# Design review: a minibinder against a Fusobacteriaceae thermonuclease family protein

The target is a thermonuclease family protein from Fusobacteriaceae, and the sequence used here may be a single domain of it. The binding site spans a helix, neighbouring strands and a loop, with hydrophobic side chains set among charged ones.

Target sequence: MLAQTITGNVSYVSDGDTLHLVSNGEKYKIRFYGIDAPESSQDYGLEAKEFVMERVFGKPVRVEVMDTDRYGRKIGKIYYGNGTYLNKEVVRAGYAWHYRQYAPNDSDIKQAEAAARSSKIGLWRSSSPGLSQITCKLDS

The starting binder, a helical design of 66 residues: NKAEKYLKIMMELAIRLLAKGDLKLMIILQDYYHELDEKVENGEIDIDFEKYAKKIEFYKKYLKEN

The predicted pose of the binder on its target:
């Protein structure tokens, strides 16, 4: 198939793993491939959203489309600047988890999560990753 | 067409807010942009454009004074 690449300017950042872009006048809703970020109302959710906005809002990005979900969202790898892999950078900064169920073999994201965890940054600031997940659940 | 004008203005203002580091105000404006964009996409007929015009004037004044 059907390696689809979309190039456009980022018009809206919903959270750390979801944004909209406009390409040739058409709006695309993009879900970041292989990562899961906290919602904007959860711990680190605003920080994740801000991380993405600071890097790409109002700027061109290139999206390598990996899938389209049943709701029409494109699921993709997002690159900006000189080829910086944004999905990886969000995880490396400690603002998203590797979504292993969907992207079990993405070595860039896997390594980024390991580095963020060992550095105890963002979502990993506590000594126990399970406590971070439990804290997110308890906040709801 | 009025929606296109306001969407462009709100986008330009949001970019300026981001450049100044006013992230909280930028996020609020981005939510207004998203709201209007969704209303247009859904074919909403009775859009309260004065709501968006007032927000645009607020942000223009803020950026001029700060």

The target's helix contributes K49, E50, M53 and E54, and its loop contributes F57. Its strand residues include S11, Y12, V13, K27, G58 and K59. The binder's first helix lies against target F57, while its second runs from target E50 and M53 past Y12 to K27.

All structures and binding effects described here are computed by evaluating modelled interfaces, and none is measured. Each mutant is built on and compared with the current lead, the best design up to that point.

## The centre of the interface, around target F57

L18R replaces a leucine in the binder's first helix that rests against target E54 and F57. The substitution is expected to hurt, and the starting design remains the current lead. The mutant cannot be placed reliably on the target, so its contacts are unknown. In this setting, arginine may fail to make up for the leucine's nonpolar contact.

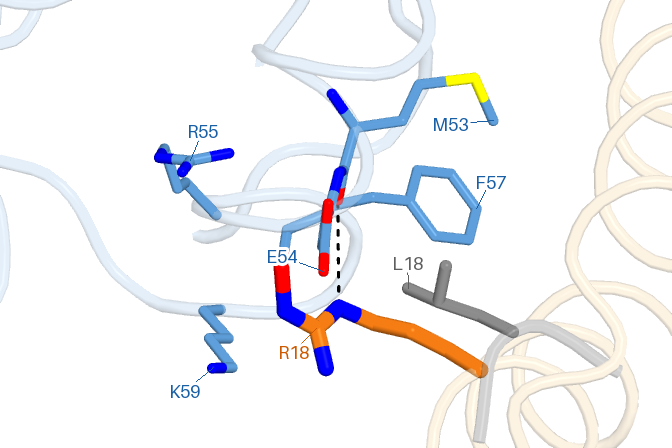
Binder L18R near target E54, F57 and K59, with the old side chain in gray, the new one in orange and target residues in blue. Dashes in these pictures mark polar contacts in a single prediction; some don't hold up in repeat predictions, and the text doesn't count them.

Q30E alters a glutamine in the binder's second helix that touches target Y12 and F57 and hydrogen bonds to the backbone of V13. This is expected to hurt badly, and no dependable binding arrangement emerges. Glutamate has nearly the same shape, but it cannot donate a hydrogen bond and brings a charge into a largely nonpolar spot. Either difference could account for the loss.

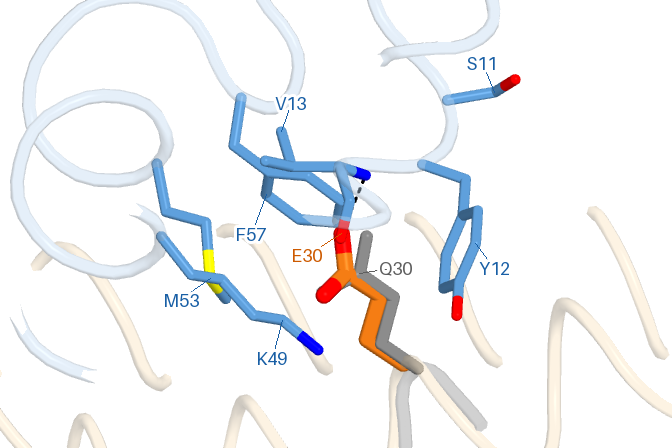
Binder Q30E with target Y12, V13, M53 and F57.

## The third helix and the edge by target E50 and E54

A53G removes a methyl group from the binder's third helix, at a position with no persistent target contact. It is expected to help, and the mutant becomes the current lead. The glycine makes no lasting contact either. Elsewhere, binder Q30 gains contact with target V13, while binder I15 and M26 lose theirs with F57. A small shift in how the helices sit is possible, but the contacts do not explain the gain.

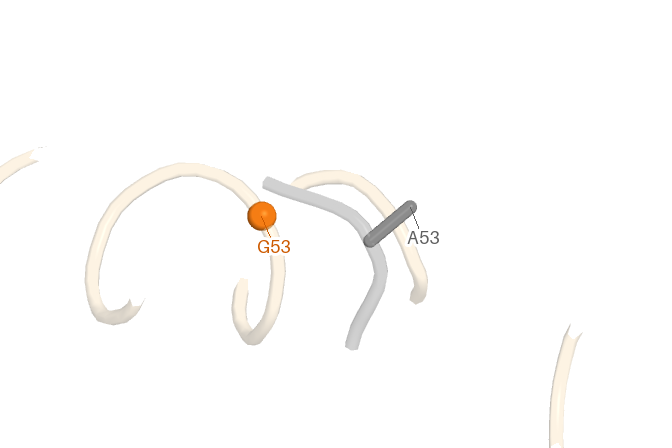
Binder A53G, with no target residue near enough to draw.

L18R is now made on the A53G background, where the leucine touches target E54. Here it is expected to hurt severely, so the leucine stays. The modelled complex is too uncertain to show what the arginine does. One possibility is that this version of the binder cannot accommodate a long, charged side chain there.

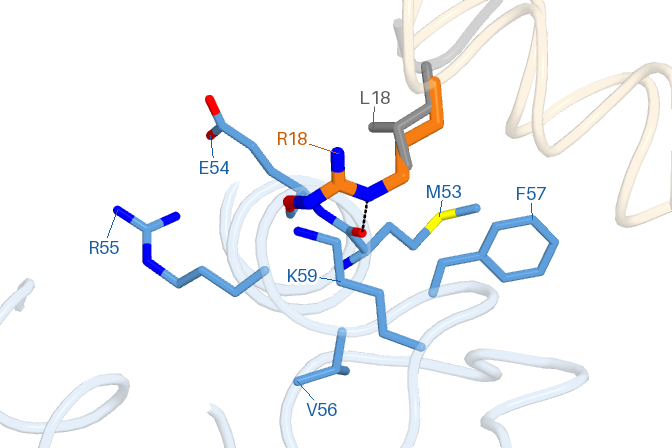
Binder L18R beside target E54, R55, F57 and K59.

L23F enlarges a leucine in the binder's second helix that lies against target E50 and E54. Predicted binding is essentially unchanged, and the substitution is not carried forward. The phenylalanine touches the same glutamates. Binder I15 and M26 regain target F57, and binder E38 pairs with target K29. In exchange, binder I27, Q30 and D31 lose their packing against E50, packing against V13 and salt bridge to K49, respectively. These gains and losses may roughly cancel.

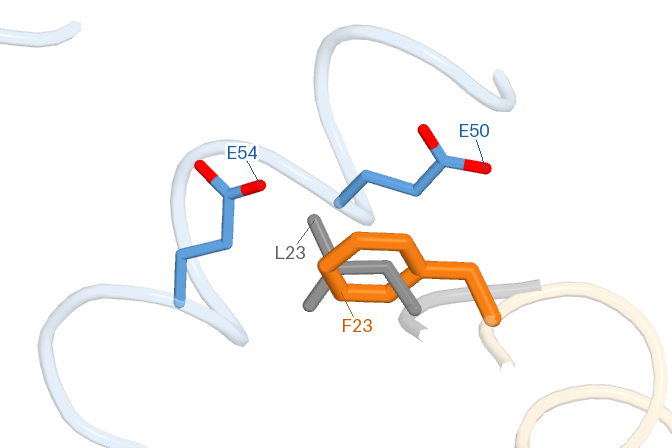
Binder L23F alongside target E50 and E54.

L23P puts proline in place of that same leucine against target E50 and E54. It is expected to hurt a great deal, and the mutant finds no convincing placement. Because phenylalanine is tolerated, the likely problem lies with proline itself, which offers less reach, restricts the backbone and lacks the amide hydrogen used in helical bonding.

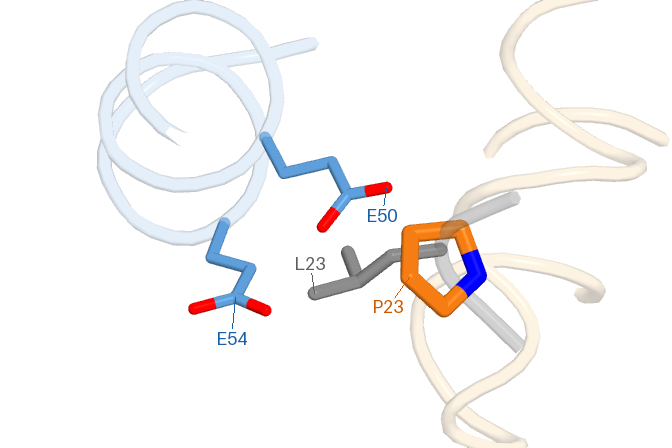
Binder L23P alongside target E50 and E54.

## The face toward target K49 and M53, and the scaffold behind it

D31M replaces a second-helix aspartate of the binder that forms a salt bridge with target K49. The change is expected to hurt considerably and is dropped. No trustworthy contacts can be assigned to the methionine. Trading a charge pair for a nonpolar side chain at a polar part of the interface is a plausible cause.

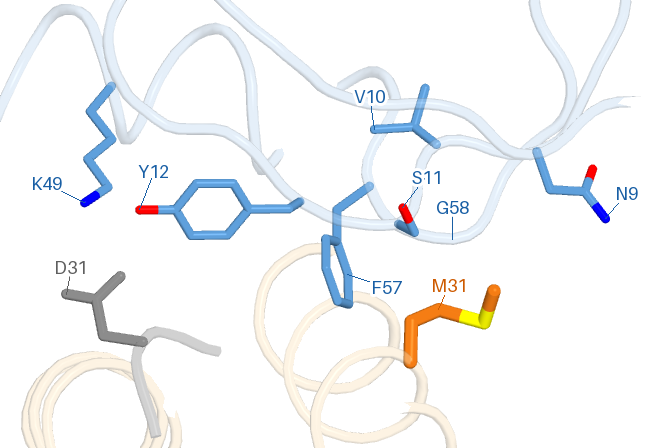
Binder D31M, overlaid on the earlier design's pose, with target Y12, K49 and F57 among the residues drawn.

M26L changes a methionine in the binder's second helix that contacts target M53. This substitution is expected to help, making A53G + M26L the current lead. The leucine reaches both M53 and F57 of the target, although the salt bridge from binder D31 to target K49 disappears. A branched, less flexible side chain probably fits this hydrophobic patch better, and that particular salt bridge appears dispensable here.

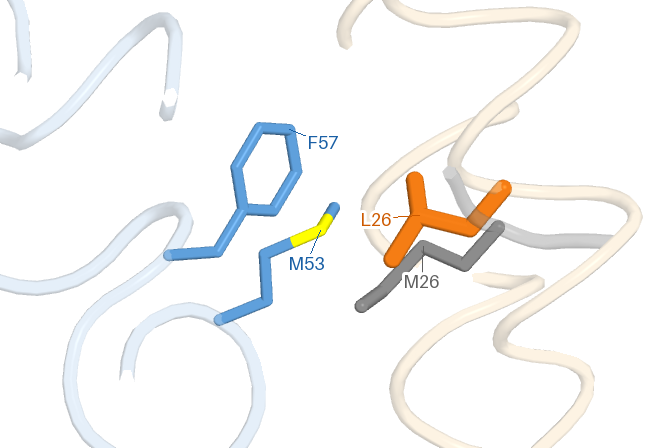
Binder M26L with target M53 and F57.

K55V replaces a third-helix lysine of the binder that has no sustained contact with the target. It is expected to hurt greatly, and the binder's position on the target becomes uncertain. No direct contact accounts for this. Valine is less suited to helices than lysine and also removes a charge, so the effect may act through the binder's fold.

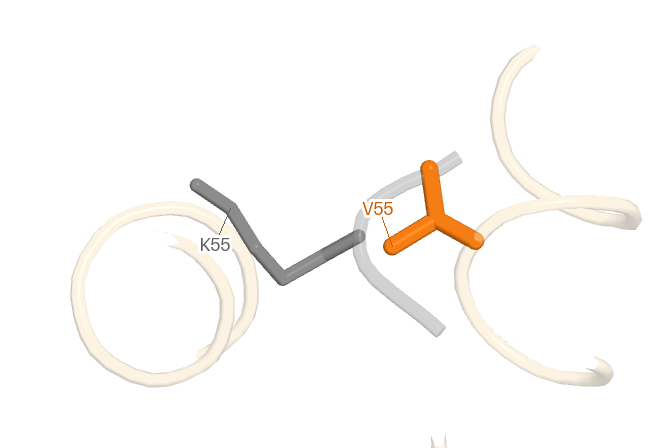
Binder K55V, overlaid on the earlier design's pose, with no target residue within drawing distance.

I27L moves the branch point of a second-helix binder side chain that touches target K49, E50 and M53. The swap is expected to hurt substantially, and isoleucine is retained. Leucine keeps target K49 and M53 but loses E50. That loss alone seems too small an explanation, and the bulk that leucine carries farther from the backbone may sit poorly against the target helix.

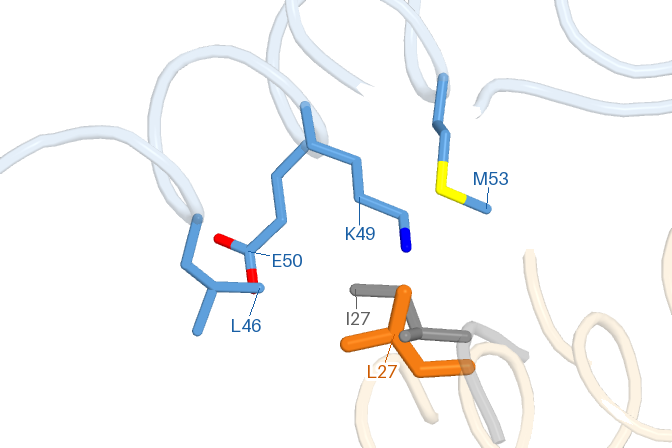
Binder I27L facing target L46, K49, E50 and M53.

## The strand at target Y12 and V13

Q30F puts an aromatic ring in place of the binder glutamine, which in the current lead touches target Y12 and V13 and hydrogen bonds to the V13 backbone. The mutant is expected to hurt binding sharply, and it yields no well-defined complex. Phenylalanine cannot make the side-chain hydrogen bond, and its rigid ring may be too large for the space.

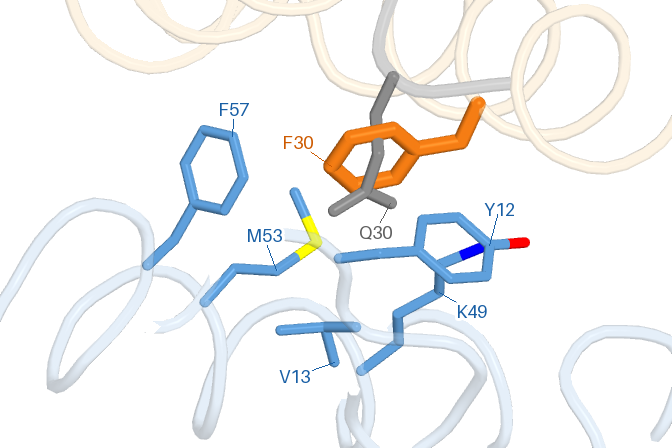
Binder Q30F among target Y12, V13, M53 and F57.

Q30M exchanges the same glutamine, with its contacts to target Y12 and V13, for a flexible nonpolar residue of similar length. It is expected to hurt, though less than phenylalanine. Methionine lies against target Y12 and F57, while binder D31 gains a hydrogen bond to Y12 and a salt bridge to K49. The bond to the target V13 backbone is absent. Glutamate, phenylalanine and methionine all lack glutamine's hydrogen bond donor, which suggests that the amide is what this position needs.

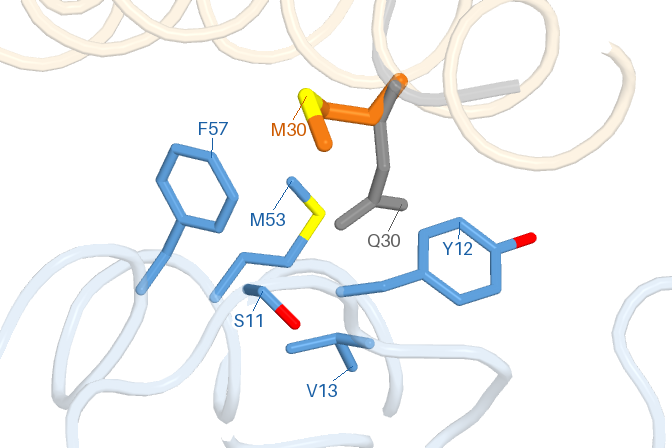
Binder Q30M with target S11, Y12, V13, M53 and F57.

## The rim, from target E50 to K59

L18R is made on A53G + M26L, in which the binder leucine touches target F57. In this background it is expected to help greatly, and the current lead becomes A53G + M26L + L18R. The arginine lies along target E54, F57 and K59 and hydrogen bonds to the F57 backbone, apparently outweighing the nearby positive charge of K59. Binder I15 also gains contact with target G58, and binder D31 gains a hydrogen bond to Y12.

Only M26L separates this mutant from the previous L18R mutant, so the arginine's predicted benefit depends on that substitution. Binder L26 may steady the contact with target F57 enough for the arginine to reach the backbone there.

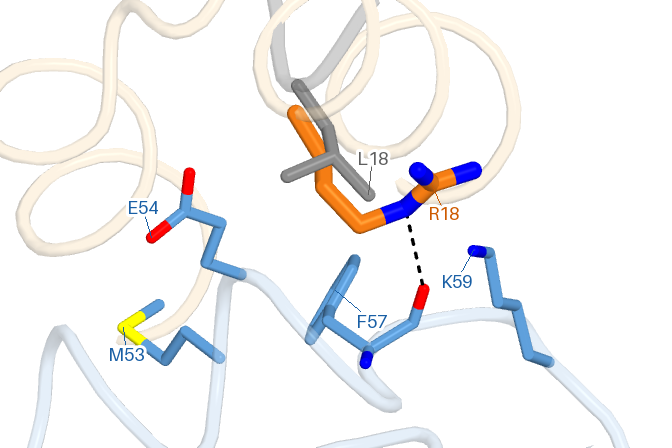
Binder L18R with target M53, E54, F57 and K59.

K24R keeps the positive charge of a second-helix binder lysine that forms a salt bridge with target E50. It is expected to hurt and is not kept. The arginine has no stable partner on the target, and binder D31 loses its bond to Y12. Binder R18 gains a hydrogen bond to the target E54 backbone, and binder I27 and Q30 pick up E50 and V13, respectively. These additions seem not to compensate, and lysine's geometry probably suits the salt bridge better.

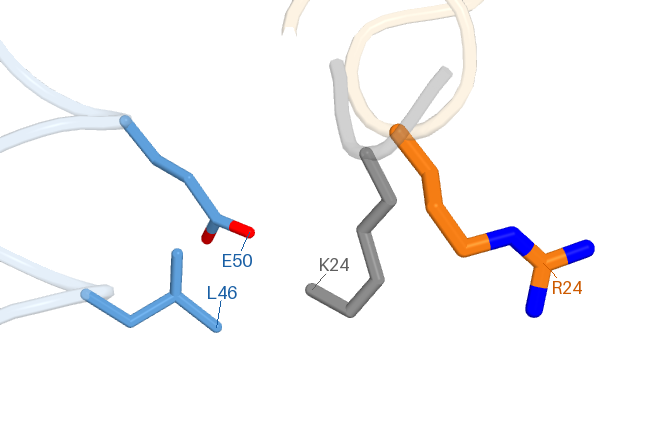
Binder K24R near target L46 and E50.

I15L changes the binder's first-helix isoleucine that sits against target G58. This is expected to hurt, leaving the current lead in place. Leucine still touches G58, binder R18 gains a bond to the target E54 backbone, and binder I27 reaches E50. However, binder Q30 loses target F57 and binder D31 loses its bond to Y12. The different branching may shift the binder, though the local contact gives no clear explanation.

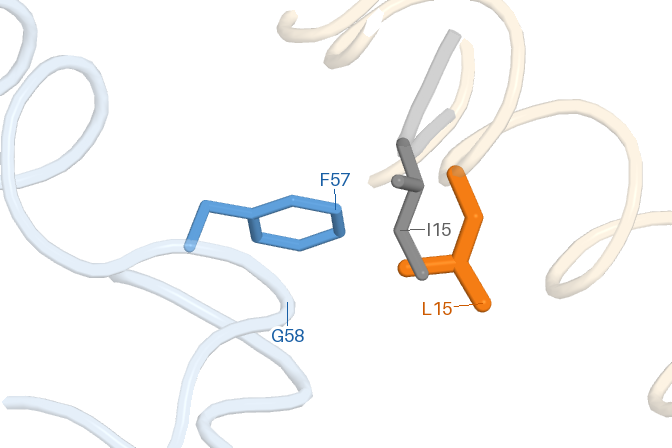
Binder I15L next to target F57 and G58.

## The contact with the target helix

I27Q places a polar amide where the binder isoleucine touches target K49 and M53. The substitution is expected to hurt heavily, and the mutant has no reliably modelled binding mode. Glutamine is longer and more polar than isoleucine, and it may crowd the target helix without finding a hydrogen bond partner.

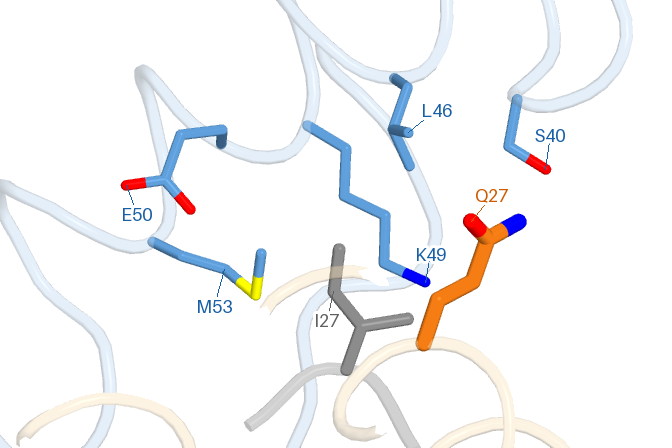
Binder I27Q with target L46, K49, E50 and M53.

I27A cuts the same isoleucine, in contact with target K49 and M53, down to a methyl group. It is expected to help and joins the current lead. Alanine touches only target M53, and binder Q30 gains packing against V13. Together with the leucine and glutamine results, this suggests that space is tight and that a small nonpolar residue lets the binder's second helix settle more closely.

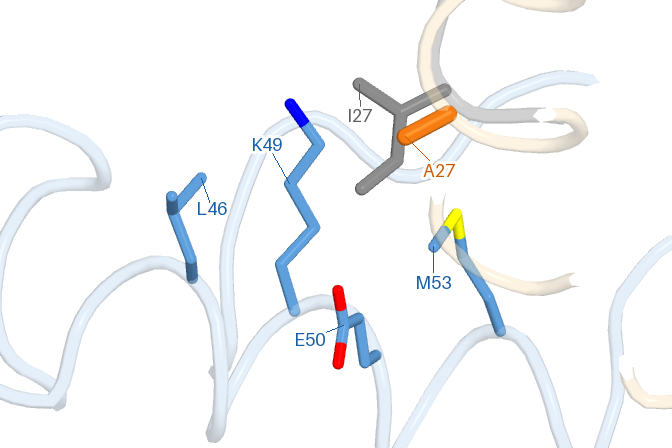
Binder I27A with target L46, K49, E50 and M53.

## The interface as a whole

The best design overall is L18R + M26L + I27A + A53G. It is predicted to bind far better than the starting design, and its interface is modelled with confidence.

Final sequence: NKAEKYLKIMMELAIRLRAKGDLKLLAILQDYYHELDEKVENGEIDIDFEKYGKKIEFYKKYLKEN

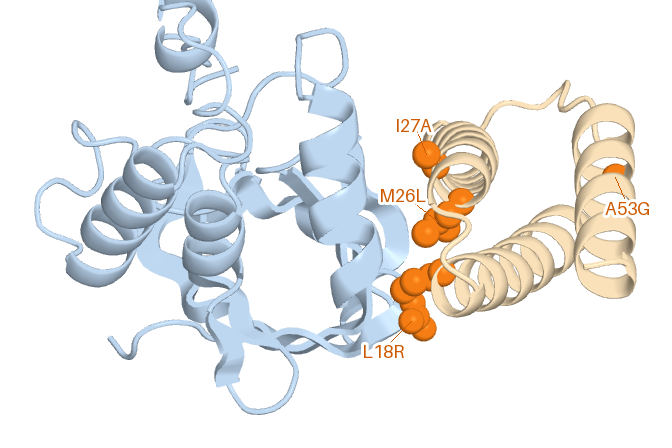
The whole final complex, with the target in pale blue, the binder in pale orange and the side chains that differ from the start as orange spheres.

The predictions favor a hydrophobic centre over target M53 and F57, formed by binder M11, A14, L26 and A27, with leucine at 26 and a small side chain at 27. Beside it, isoleucine is preferred to leucine at binder position 15, against target G58, while position 23 accepts either leucine or phenylalanine.

They also favor hydrogen bonds to the target backbone, from binder Q30 to V13 and from binder R18 to F57, although the arginine helps only in the background containing L26. Around the edge, the preferred design pairs binder K24 with target E50 and binder D31 with target Y12. Binder D37, E38 and E41 form salt bridges with target K27, but no mutant tests their contribution.

On the binder, the predictions argue against replacing the Q30 amide, and against leucine or glutamine at 27, methionine at 31, arginine at 24 and proline at 23. Away from the interface, they prefer glycine to alanine at 53 and lysine to valine at 55, for reasons the contacts leave open. Overall, they favor compact nonpolar side chains over target M53 and F57, flanked by polar ones that reach the target's backbone.